# A Nanobody on the SecDF P1 Head: Reading the Interface One Swap at a Time

The surface our binder covers is a patch of β-strands edged by a loop. On the strands, the target offers greasy side chains, Phe56, Ile81, Phe102 and Val103, with polar neighbors such as His45, Ser49 and Thr101 and an acidic one, Glu54. The loop from Ser90 to Ser99 adds exposed backbone, along with His94, Ile97 and Asp98.

The target is the SecDF P1 head subdomain domain-containing protein from Rhodobacterales. SecDF proteins assist protein export across the bacterial inner membrane.

Target sequence: MTIRAALFTLLWSTTALANEAATVLFVSGPSRQLNFAQGDVLELHLSESGGQAEVFVRLGEPARDALADLTRLSVGQVIDIGFCDHIFTSPVVHASIDSGTFVITGTTVQRAEALRALWHGRTGCDELAPEIFELEAR

The binder is a nanobody, a single antibody domain that usually reaches its target through three loops, CDR1, CDR2 and CDR3. Its residues are numbered sequentially along the chain shown, not by an antibody scheme.

Starting nanobody: QVQLVESGGGLVQAGGSLRLSCVVSGSILNADLMGWYRQAPGKQRELVAAITRFGGTYYVDSVKGRFTISKDNAKKTVYLQMNSLKPEDTADYFCNLVIFGGGALDVWGQGTQVTVSS

Here is the predicted structure of the unmutated complex.
């Protein structure tokens, strides 16, 4: 009885809990996915106009270089950008993104606030109401 | 094809001012983000200031209160007003345009040199 309990405890503790708790944004290309954690995002600011939101993002190193490399390898192909397993946009890459700064556009204030709360560590993906991902920007 | 052309760089004494201009040519009028970056010898390009489509402005701490980014959509121009210049502001200054939602595009100008003498 004690040996079985110890083995189950060890197997339980080796799961991949760290990845979900740390990821704020993902960028997925044809060959790999980048997961940006709280520490990878140096600035995240939202603004709104007419019921739509913008989210300004500035990446630090090494996330800036990783995005540049992924986008360079993805020119002419589609990448997916999102958070909490929801894709916001799937642009075709026309050139590498090497500035480390960008704006997420065409989103709702509710989703932008959720992303900011996630970045601050004030919520997790499992705590977000699923309805925020069903809203459309006006 | 989108092109960015910077102007307004030059040699200036410490404490002086310069105004950089970046003219956007091509079919894109309202980028998601435009900004100014600078690169000193042996360093990576660093953000100086950025302005969003909605007019939000962002600055690195080293230039807050001294530099102002602005835009004129009718002239397709982004400006960087640089006041109280210091020798450490000496760098090649690059205009940048980013679109992310309607296609991933990151365009750079050729740069304009700013030299601040002590």
């Amino acid at each position: 009885m004690t040996i079985r309990a110890a083995l189950f405890t060890l197997l339980w503790s080796t799961t991949a809990l760290a990845n979900e708790a740390a990821t704020v944004l993902f960028v997925s290309g044809p060959s790999r996915q980048l997961n940006f954690a709280q520490g990878d995002v140096l600035e995240l600011h939202l603004s709104e106009s007419g019921g739509q939101a913008e989210v300004f993002v500035r990446l630090g190193e090494p996330a800036r270089d990783a995005l540049a490399d992924l986008t360079r390898l993805s020119v002419g192909q589609v990448i997916d950008i999102g958070f909490c397993d929801h894709i916001f946009t799937s642009p075709v890459v026309h050139a590498s993104i090497d500035s480390g700064t960008f704006v997420i556009t065409g989103t709702t204030v509710q989703r932008a606030e959720a992303l900011r709360a996630l970045w601050h560590g004030r919520t997790g993906c499992d705590e977000l109401a699923p309805e925020i991902f069903e809203l459309e920007a006006r | 094809q989108v092109q960015l052309v910077e102007s307004g760089g030059g040699l200036v004494q410490a404490g002086g001012s310069l105004r950089l201009s970046c003219v956007v040519s091509g079919s894109i009028l309202n980028a998601d983000l435009m900004g100014w970056y600078r690169q000193a010898p042996g360093k990576q390009r660093e953000l100086v200031a950025a302005i969003t489509r909605f007019g939000g402005t962002y600055y690195v701490d080293s230039v807050k209160g001294r530099f102002t980014i602005s835009k004129d959509n009718a002239k397709k121009t982004v400006y960087l007003q640089m006041n109280s210049l210091k020798p450490e502001d000496t760098a090649d200054y690059f205009c940048n345009l980013v679109i992310f939602g309607g296609g991933a595009l990151d365009v750079w100008g050729q740069g304009t040199q700013v030299t601040v003498s002590s």

Structures and outcomes alike are computed, not measured: the effect of each sequence change is inferred from how a structure prediction model rates the interface. Whether any of these designs really binds is unknown.

In the starting model, CDR1 Leu33 sits among target residues Phe56, Thr101, Phe102 and Val103. CDR2 Phe54 lies across the strand residues from Glu48 to Glu54, and CDR3 runs along the target's loop. Each variant below is built on the running best, which at first is this starting design.

## 1. Asp32Tyr with Ala50Phe

Our first variant pairs Asp32Tyr in CDR1 with Ala50Phe at the edge of CDR2. Predicted binding is greatly reduced, and the starting design remains the running best. Before the swaps, Asp32 rests against target Thr105, while Ala50 only grazes Phe56. Afterward, the model no longer places either residue reliably. Both swaps put a bulky ring where a smaller side chain was, so crowding is a plausible cause, but the pair cannot tell us which ring matters.

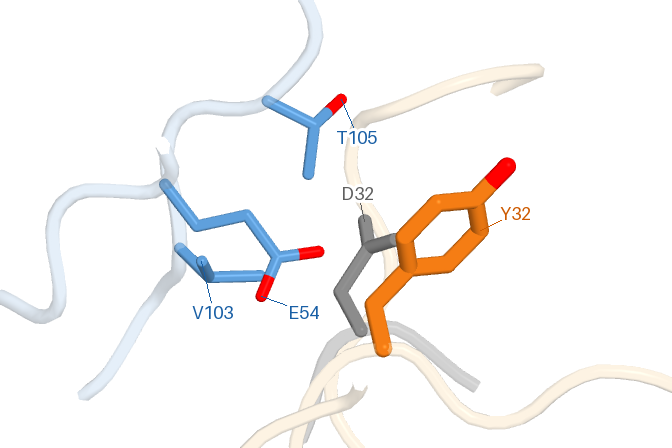
Asp32Tyr in close-up, with the old side chain in gray, the new one in orange, and target residues Glu54, Val103 and Thr105 in blue. Throughout, dashed lines are the polar contacts of just the one model drawn; some don't hold up in repeat predictions, and the text doesn't count them.

## 2. Phe54Pro

Now a single swap in CDR2, Phe54Pro. The modelled interaction gets much weaker, so the running best does not change. Phe54 covers target residues Glu48, Ser49, Gln52, Ala53 and Glu54, and its backbone hydrogen-bonds to Glu54. With proline, no dependable placement survives. Proline is smaller and has no backbone N–H to donate, and it also stiffens the chain; any of these could plausibly upset the loop.

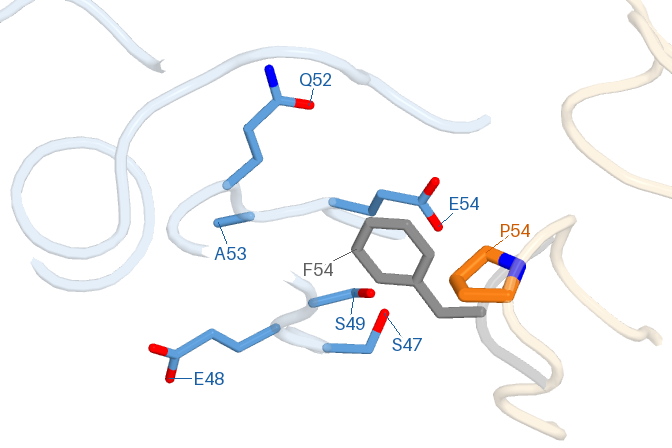
Phe54Pro in close-up, with target residues Ser47, Glu48, Ser49, Gln52, Ala53 and Glu54.

## 3. Gly103Glu

We move to CDR3, where Gly103Glu gives glycine a long, acidic side chain. Predicted binding is improved, and this variant becomes the running best. Gly103 makes only slight contact with target residues Pro91, Val92 and His94. Glu103 lies firmly against His94, and next door the backbone of Gly102 gains a hydrogen bond with the backbone of Val92. The likely benefit is simply a side chain that can reach His94, where glycine has none.

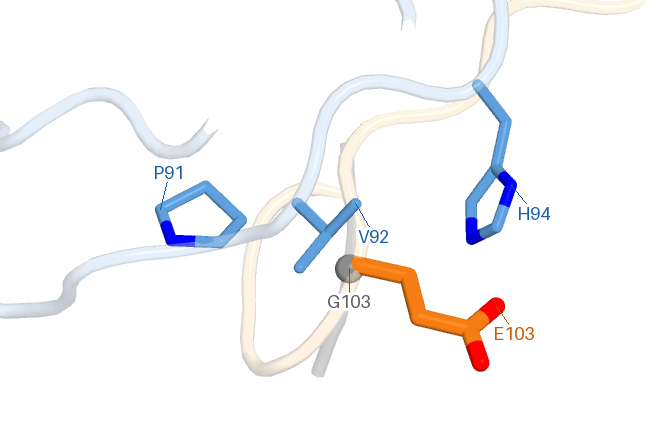
Gly103Glu in close-up, with target residues Pro91, Val92 and His94.

## 4. Leu105Ile

Two positions along, Leu105Ile trades one greasy side chain for another of the same size. Predicted binding is essentially unchanged, and the running best keeps its leucine. Leu105 lightly touches His94, Ala95 and Ile97 of the target; Ile105 settles mainly against His94. Similar size and greasiness probably explain why the model hardly distinguishes them.

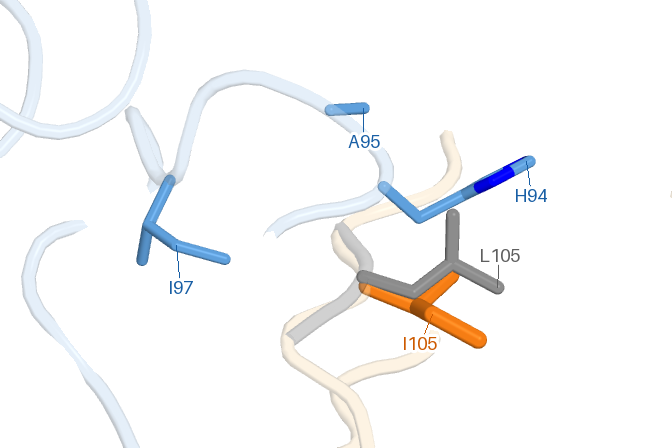
Leu105Ile in close-up, with target residues His94, Ala95 and Ile97.

## 5. Tyr58Glu with Gly101Trp

This variant joins Tyr58Glu in CDR2 to Gly101Trp in CDR3. Predicted binding is reduced, and neither swap is carried forward. Tyr58 packs against target His45 and Phe56. Glu58 still reaches both and even hydrogen-bonds to His45, but a charged side chain is probably a poorer partner for Phe56 than an aromatic one. At the other site, the backbone of Gly101 hydrogen-bonds to Thr89; Trp101 loses that bond and merely brushes Thr89 and Thr105. The two effects cannot be separated here.

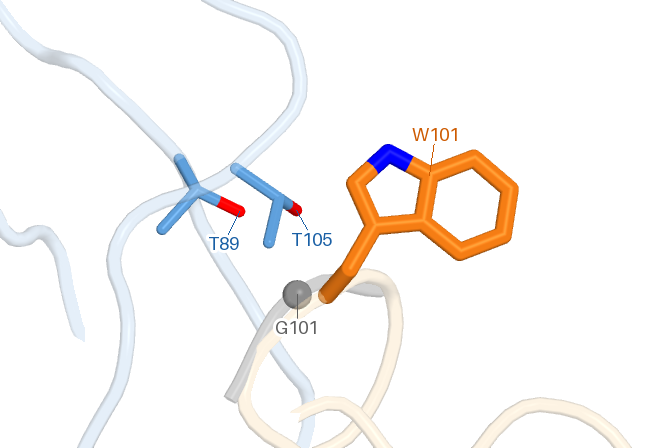
Gly101Trp in close-up, with target residues Thr89 and Thr105.

## 6. Asp32Thr with Gly101Val

Both positions have come up before, now with smaller replacements: Asp32Thr and Gly101Val. The modelled interaction again gets weaker, and the running best stands. Thr32 keeps the contact with target Thr105, and Val101 now leans on Thr105 as well. Glu103 even gains a hydrogen bond to His94. What disappears is the backbone hydrogen bond from position 101 to Thr89, just as it did with tryptophan. That loss may contribute, though Asp32Thr could also be to blame.

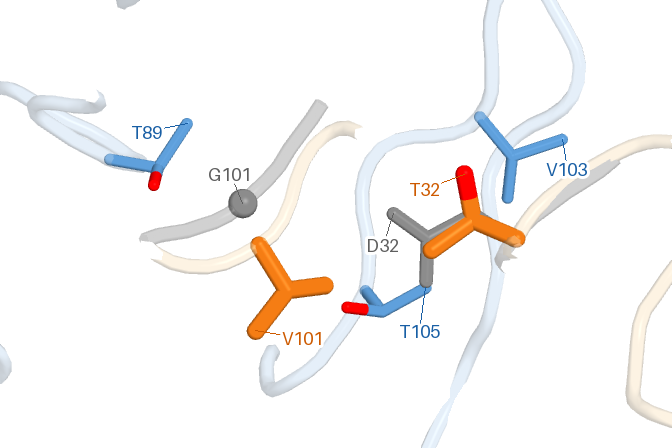
Gly101Val and Asp32Thr in close-up, with target residues Thr89, Val103 and Thr105.

## 7. Phe100Leu with Asp106Thr

Here two CDR3 residues change together, Phe100Leu and Asp106Thr. Predicted binding is improved, and the pair joins Glu103 in the new running best. Phe100 packs against target residues Ile81, Ile97 and Phe102; Leu100 keeps Ile81 and Phe102 but gives up Ile97. Asp106 touches Ile97 and hydrogen-bonds to Ser99 and to the backbone of Asp98 and Ser99, while sitting close to the like charge of Asp98. Thr106 retains only the Ile97 contact. Framework residue Leu47 picks up Thr101. On balance more contacts vanish than appear, so they do not explain the gain, nor do they show which swap earns it.

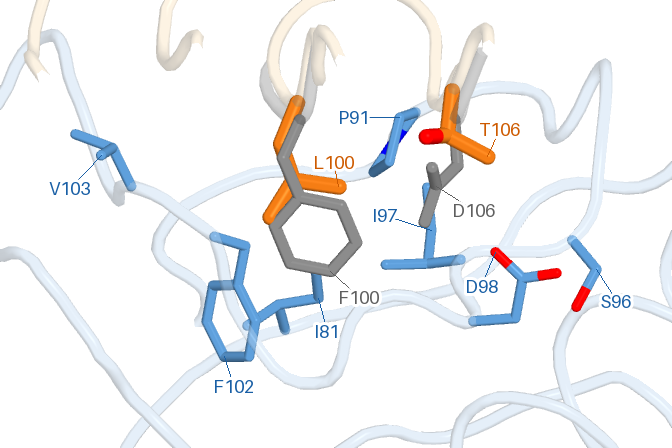
Phe100Leu and Asp106Thr in close-up, with target residues Ile81, Pro91, Ser96, Ile97, Asp98, Phe102 and Val103.

## 8. Ala104Asp with Leu105Tyr

Next come neighbors in CDR3, Ala104Asp and Leu105Tyr. Predicted binding falls sharply, and the running best holds. Ala104 nestles against target Pro91 and Val93, its backbone paired with the backbone of Val92 and His94. Asp104 loses Val93 and keeps a backbone hydrogen bond only to His94. Tyr105 does pack on His94, but backbone hydrogen bonds from Arg53, Gly101 and Gly102 go missing elsewhere. A charged side chain probably sits badly beside Pro91 and Val93, although Leu105Tyr may share the damage.

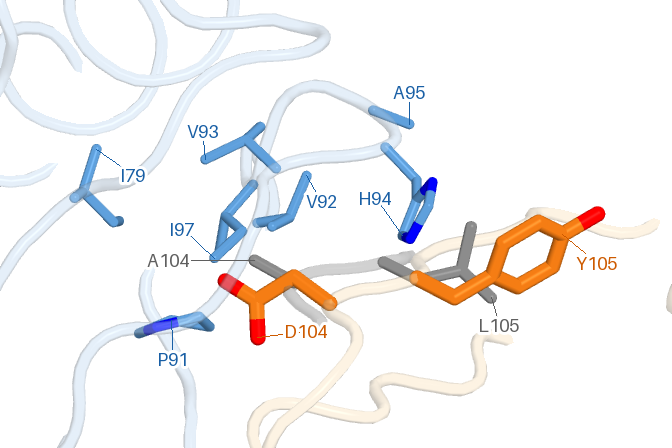
Ala104Asp and Leu105Tyr in close-up, with target residues Ile79, Pro91, Val92, Val93, His94, Ala95 and Ile97.

## 9. Phe54Asn with Ala104Met

This variant combines Phe54Asn in CDR2 with Ala104Met in CDR3. Predicted binding is reduced, so both original residues stay. Asn54 hydrogen-bonds to target Glu54 through side chain and backbone, but it covers only Ser49 and Glu54, much less than Phe54 did. Met104 keeps the backbone pairing and reaches further, to Thr71, Ile79 and Ile97. Val98, meanwhile, lets go of Phe102. The shrunken cover at position 54 is a reasonable suspect, but the pairing leaves Met104 under suspicion too.

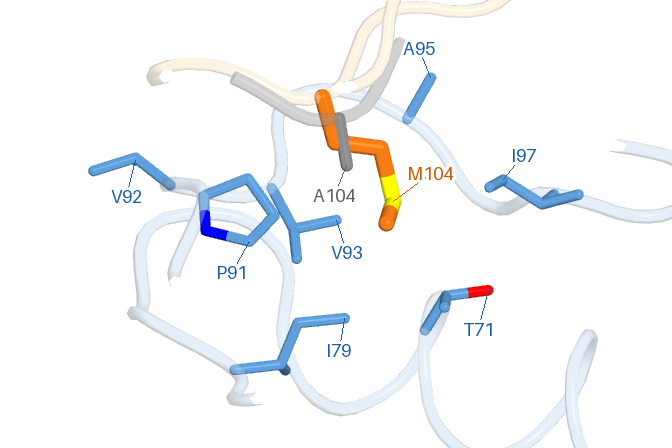
Ala104Met in close-up, with target residues Thr71, Ile79, Pro91, Val92, Val93, Ala95 and Ile97.

## 10. Asp32Ser with Leu100Arg

We return to CDR1 with Asp32Ser, joined by Leu100Arg in CDR3. The modelled interaction weakens drastically, and the running best is untouched. Asp32 had been resting on target Thr105, and Leu100 on Ile81 and Phe102. In the variant, neither new residue has a trustworthy position. Placing a positive charge against greasy Ile81 and Phe102 is the likelier problem, but Asp32Ser is not tested separately.

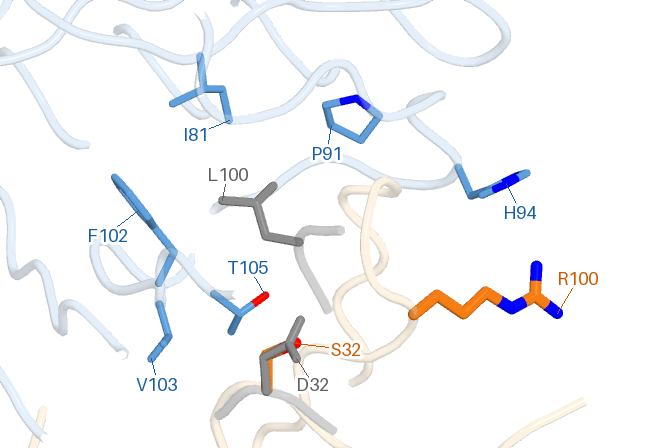
Leu100Arg and Asp32Ser laid onto the earlier design's pose, with target residues Ile81, Pro91, His94, Phe102, Val103 and Thr105.

## 11. Tyr59Phe with Ala104Arg

The next pair is Tyr59Phe in CDR2 and Ala104Arg in CDR3. Predicted binding is again far lower, and nothing is carried forward. Tyr59 has only a fleeting contact with target Glu43, whereas Ala104 packs on Pro91 and Val93 and pairs its backbone with Val92 and His94. The model cannot settle the interface once both change. Arginine's bulk and charge probably suit Ala104's snug, greasy site poorly; the pair leaves that unproven.

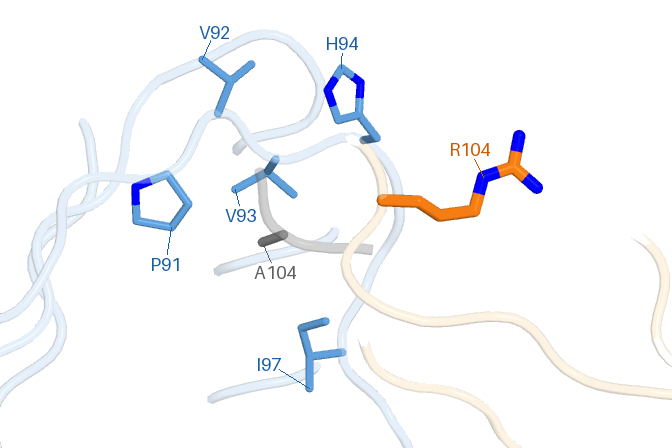
Ala104Arg laid onto the earlier design's pose, with target residues Pro91, Val92, Val93, His94 and Ile97.

## 12. Arg53Gln

A single swap in CDR2 follows, Arg53Gln, which removes a positive charge. Predicted binding is unchanged to any useful degree, and arginine stays in the running best. The backbone of Arg53 hydrogen-bonds to target Glu54; Gln53 loses that bond and barely meets Glu54. At the same time, Thr52 packs on Glu54 and Ala104 gains a backbone pairing with Ala95. These small gains may offset the loss.

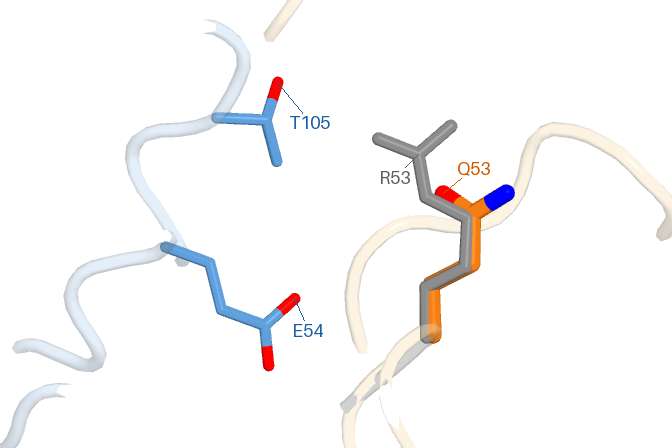
Arg53Gln in close-up, with target residues Glu54 and Thr105.

## 13. Tyr58Ala

Tyr58Ala now changes position 58 by itself, trimming an aromatic side chain to a methyl group. Predicted binding is reduced, and Tyr58 remains. Tyrosine packs on both His45 and Phe56 of the target; alanine reaches only Phe56. Phe54 picks up Ser47, evidently without making up the difference. The simplest reading is that this site benefits from a large aromatic side chain.

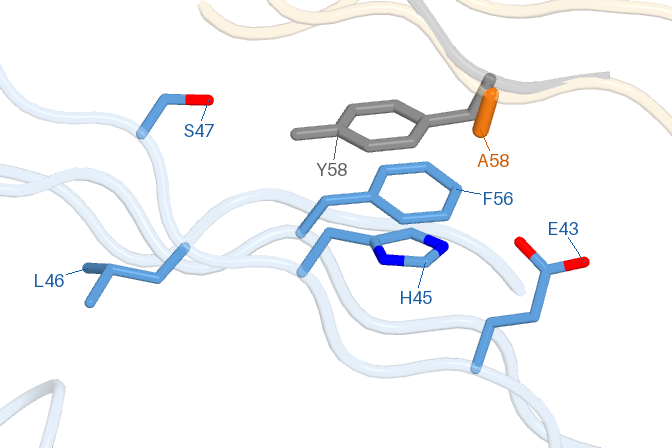
Tyr58Ala in close-up, with target residues Glu43, His45, Leu46, Ser47 and Phe56.

## 14. Gly56Ala with Thr106Glu

This time Gly56Ala in CDR2 accompanies Thr106Glu in CDR3. The modelled interaction gets stronger, and both swaps enter the running best. Ala56 scarcely meets target Ser47, where Gly56 had no lasting contact. Glu106 does far more: it packs on Ile97 and Ser99 and hydrogen-bonds to Ser99 and to the backbone of Asp98 and Ser99. Those bonds may outweigh the nearby like charge of Asp98. Still, Asp106 made similar bonds before giving way to threonine in an improved pair, so the credit stays open.

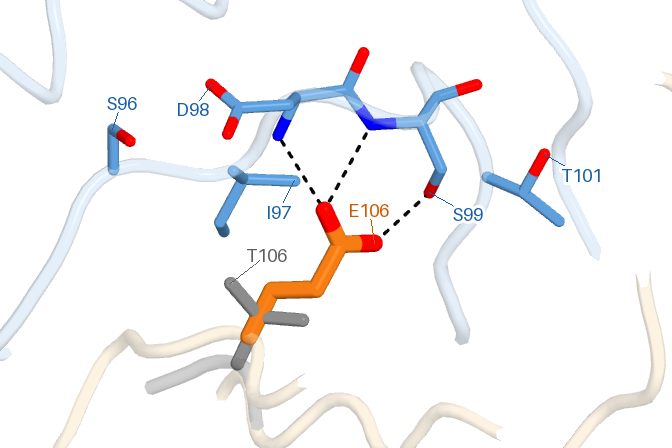
Thr106Glu in close-up, with target residues Ser96, Ile97, Asp98, Ser99 and Thr101.

## 15. Phe54Leu

Back at position 54, Phe54Leu replaces the ring with a smaller greasy side chain. Predicted binding stays level, and phenylalanine is kept. Leu54 lies over target residues Ser49, Gln52 and Glu54, dropping Glu48 and Ala53, but its backbone hydrogen bond to Glu54 persists. Thr52 also gains Val103. A greasy side chain of fair size seems sufficient here, aromatic or not.

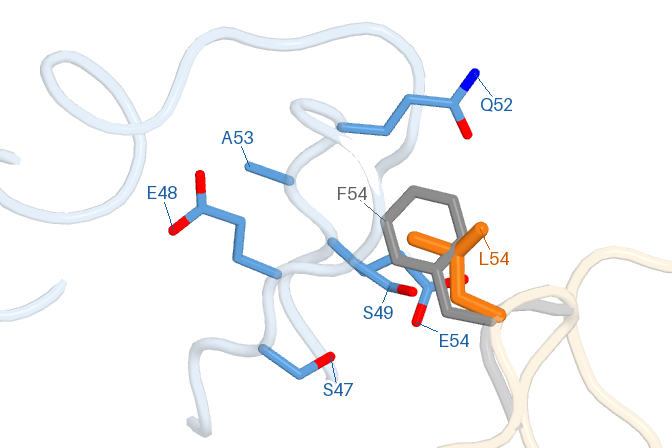
Phe54Leu in close-up, with target residues Ser47, Glu48, Ser49, Gln52, Ala53 and Glu54.

## 16. Leu33His with Val98Asn

Now two greasy residues become polar, Leu33His in CDR1 and Val98Asn in CDR3. Predicted binding drops steeply, and the running best survives intact. Leu33 packs on Phe56, Thr101, Phe102 and Val103 of the target. His33 loses Phe56 and gains a hydrogen bond to Thr101. Val98 packs on Phe102; Asn98 instead hydrogen-bonds to the backbone of Thr101. The new polar bonds probably do not repay the lost greasy contact, though the blame cannot be divided.

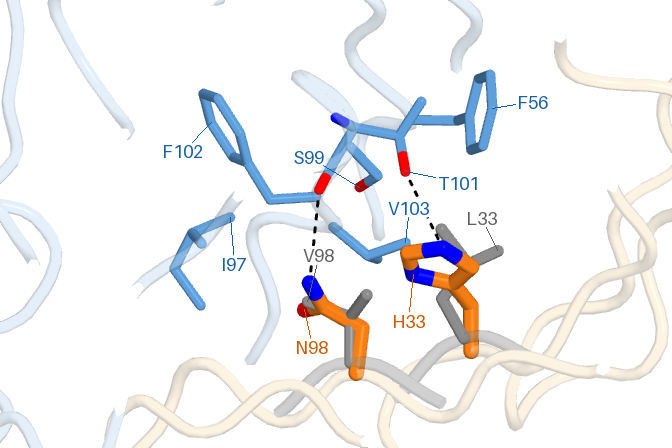
Leu33His and Val98Asn in close-up, with target residues Phe56, Ile97, Ser99, Thr101, Phe102 and Val103.

## 17. Thr52Asp

Thr52Asp introduces a negative charge into CDR2. Predicted binding is about the same, and Thr52 stays. Thr52 hydrogen-bonds to target Glu54; Asp52 bonds to Ser47 instead and sits near the like charge of Glu54. Arg53 now forms a salt bridge with Glu54, while the backbone bonds from Arg53 and Phe54 to that residue are lost. A trade between the salt bridge and these costs could explain the level result.

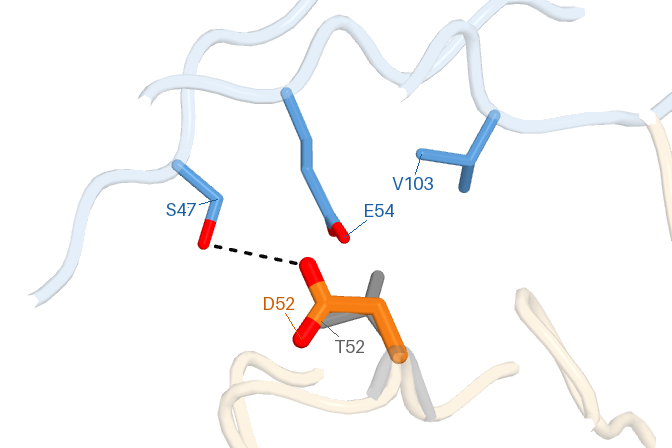
Thr52Asp in close-up, with target residues Ser47, Glu54 and Val103.

## Where the design ends up

The overall best is the variant from section 14. It differs from the starting nanobody by Gly56Ala, Phe100Leu, Gly103Glu and Asp106Glu, and its predicted binding is improved by a wide margin over the start.

Final nanobody: QVQLVESGGGLVQAGGSLRLSCVVSGSILNADLMGWYRQAPGKQRELVAAITRFGATYYVDSVKGRFTISKDNAKKTVYLQMNSLKPEDTADYFCNLVILGGEALEVWGQGTQVTVSS

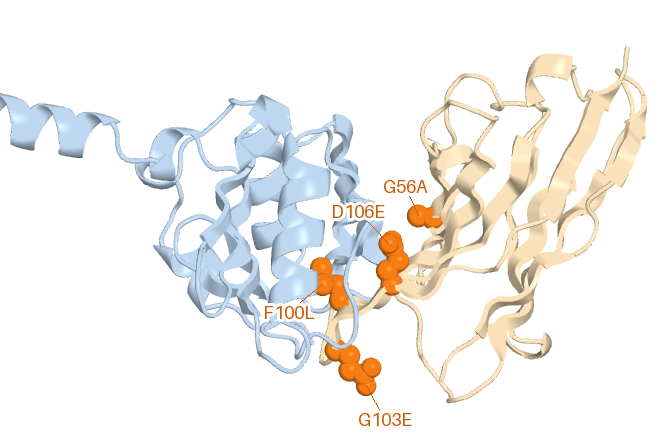
The whole final complex, with the target in pale blue, the binder in pale orange, and the side chains that differ from the start as orange spheres.

## What this target wants from a binder

The predictions favor a greasy core facing Phe56, Ile81, Phe102 and Val103. Leu33, Val98 and Leu100 supply it in the final design, and the variants that put polar or charged residues there fare much worse, though always in pairs. Tyr58 is on firmer ground: alanine alone weakens the prediction, so a large aromatic side chain is favored against His45 and Phe56. At position 54, phenylalanine and leucine do equally well, while proline is strongly disfavored.

Along the target's loop, the clearest gain is Glu103, which meets His94. Position 104 seems to want a small, uncharged residue: aspartate, arginine and methionine all appear in weaker variants, each with a partner swap. Leucine or isoleucine serves at 105. Position 106 tolerates an acid that can bond around Ser99, but its improvements came in pairs, so the best choice there remains uncertain. Glycine at 101 is the cautious choice, since both replacements lose the bond to Thr89, again in paired variants.

Positions 52 and 53 look forgiving in the swaps tried. Asp32 is best left alone for now, because every variant that changes it is weaker, yet none changes it alone. Above all, the predictions advise against giving up greasy cover for a new polar bond: several variants gain such a bond and still lose ground.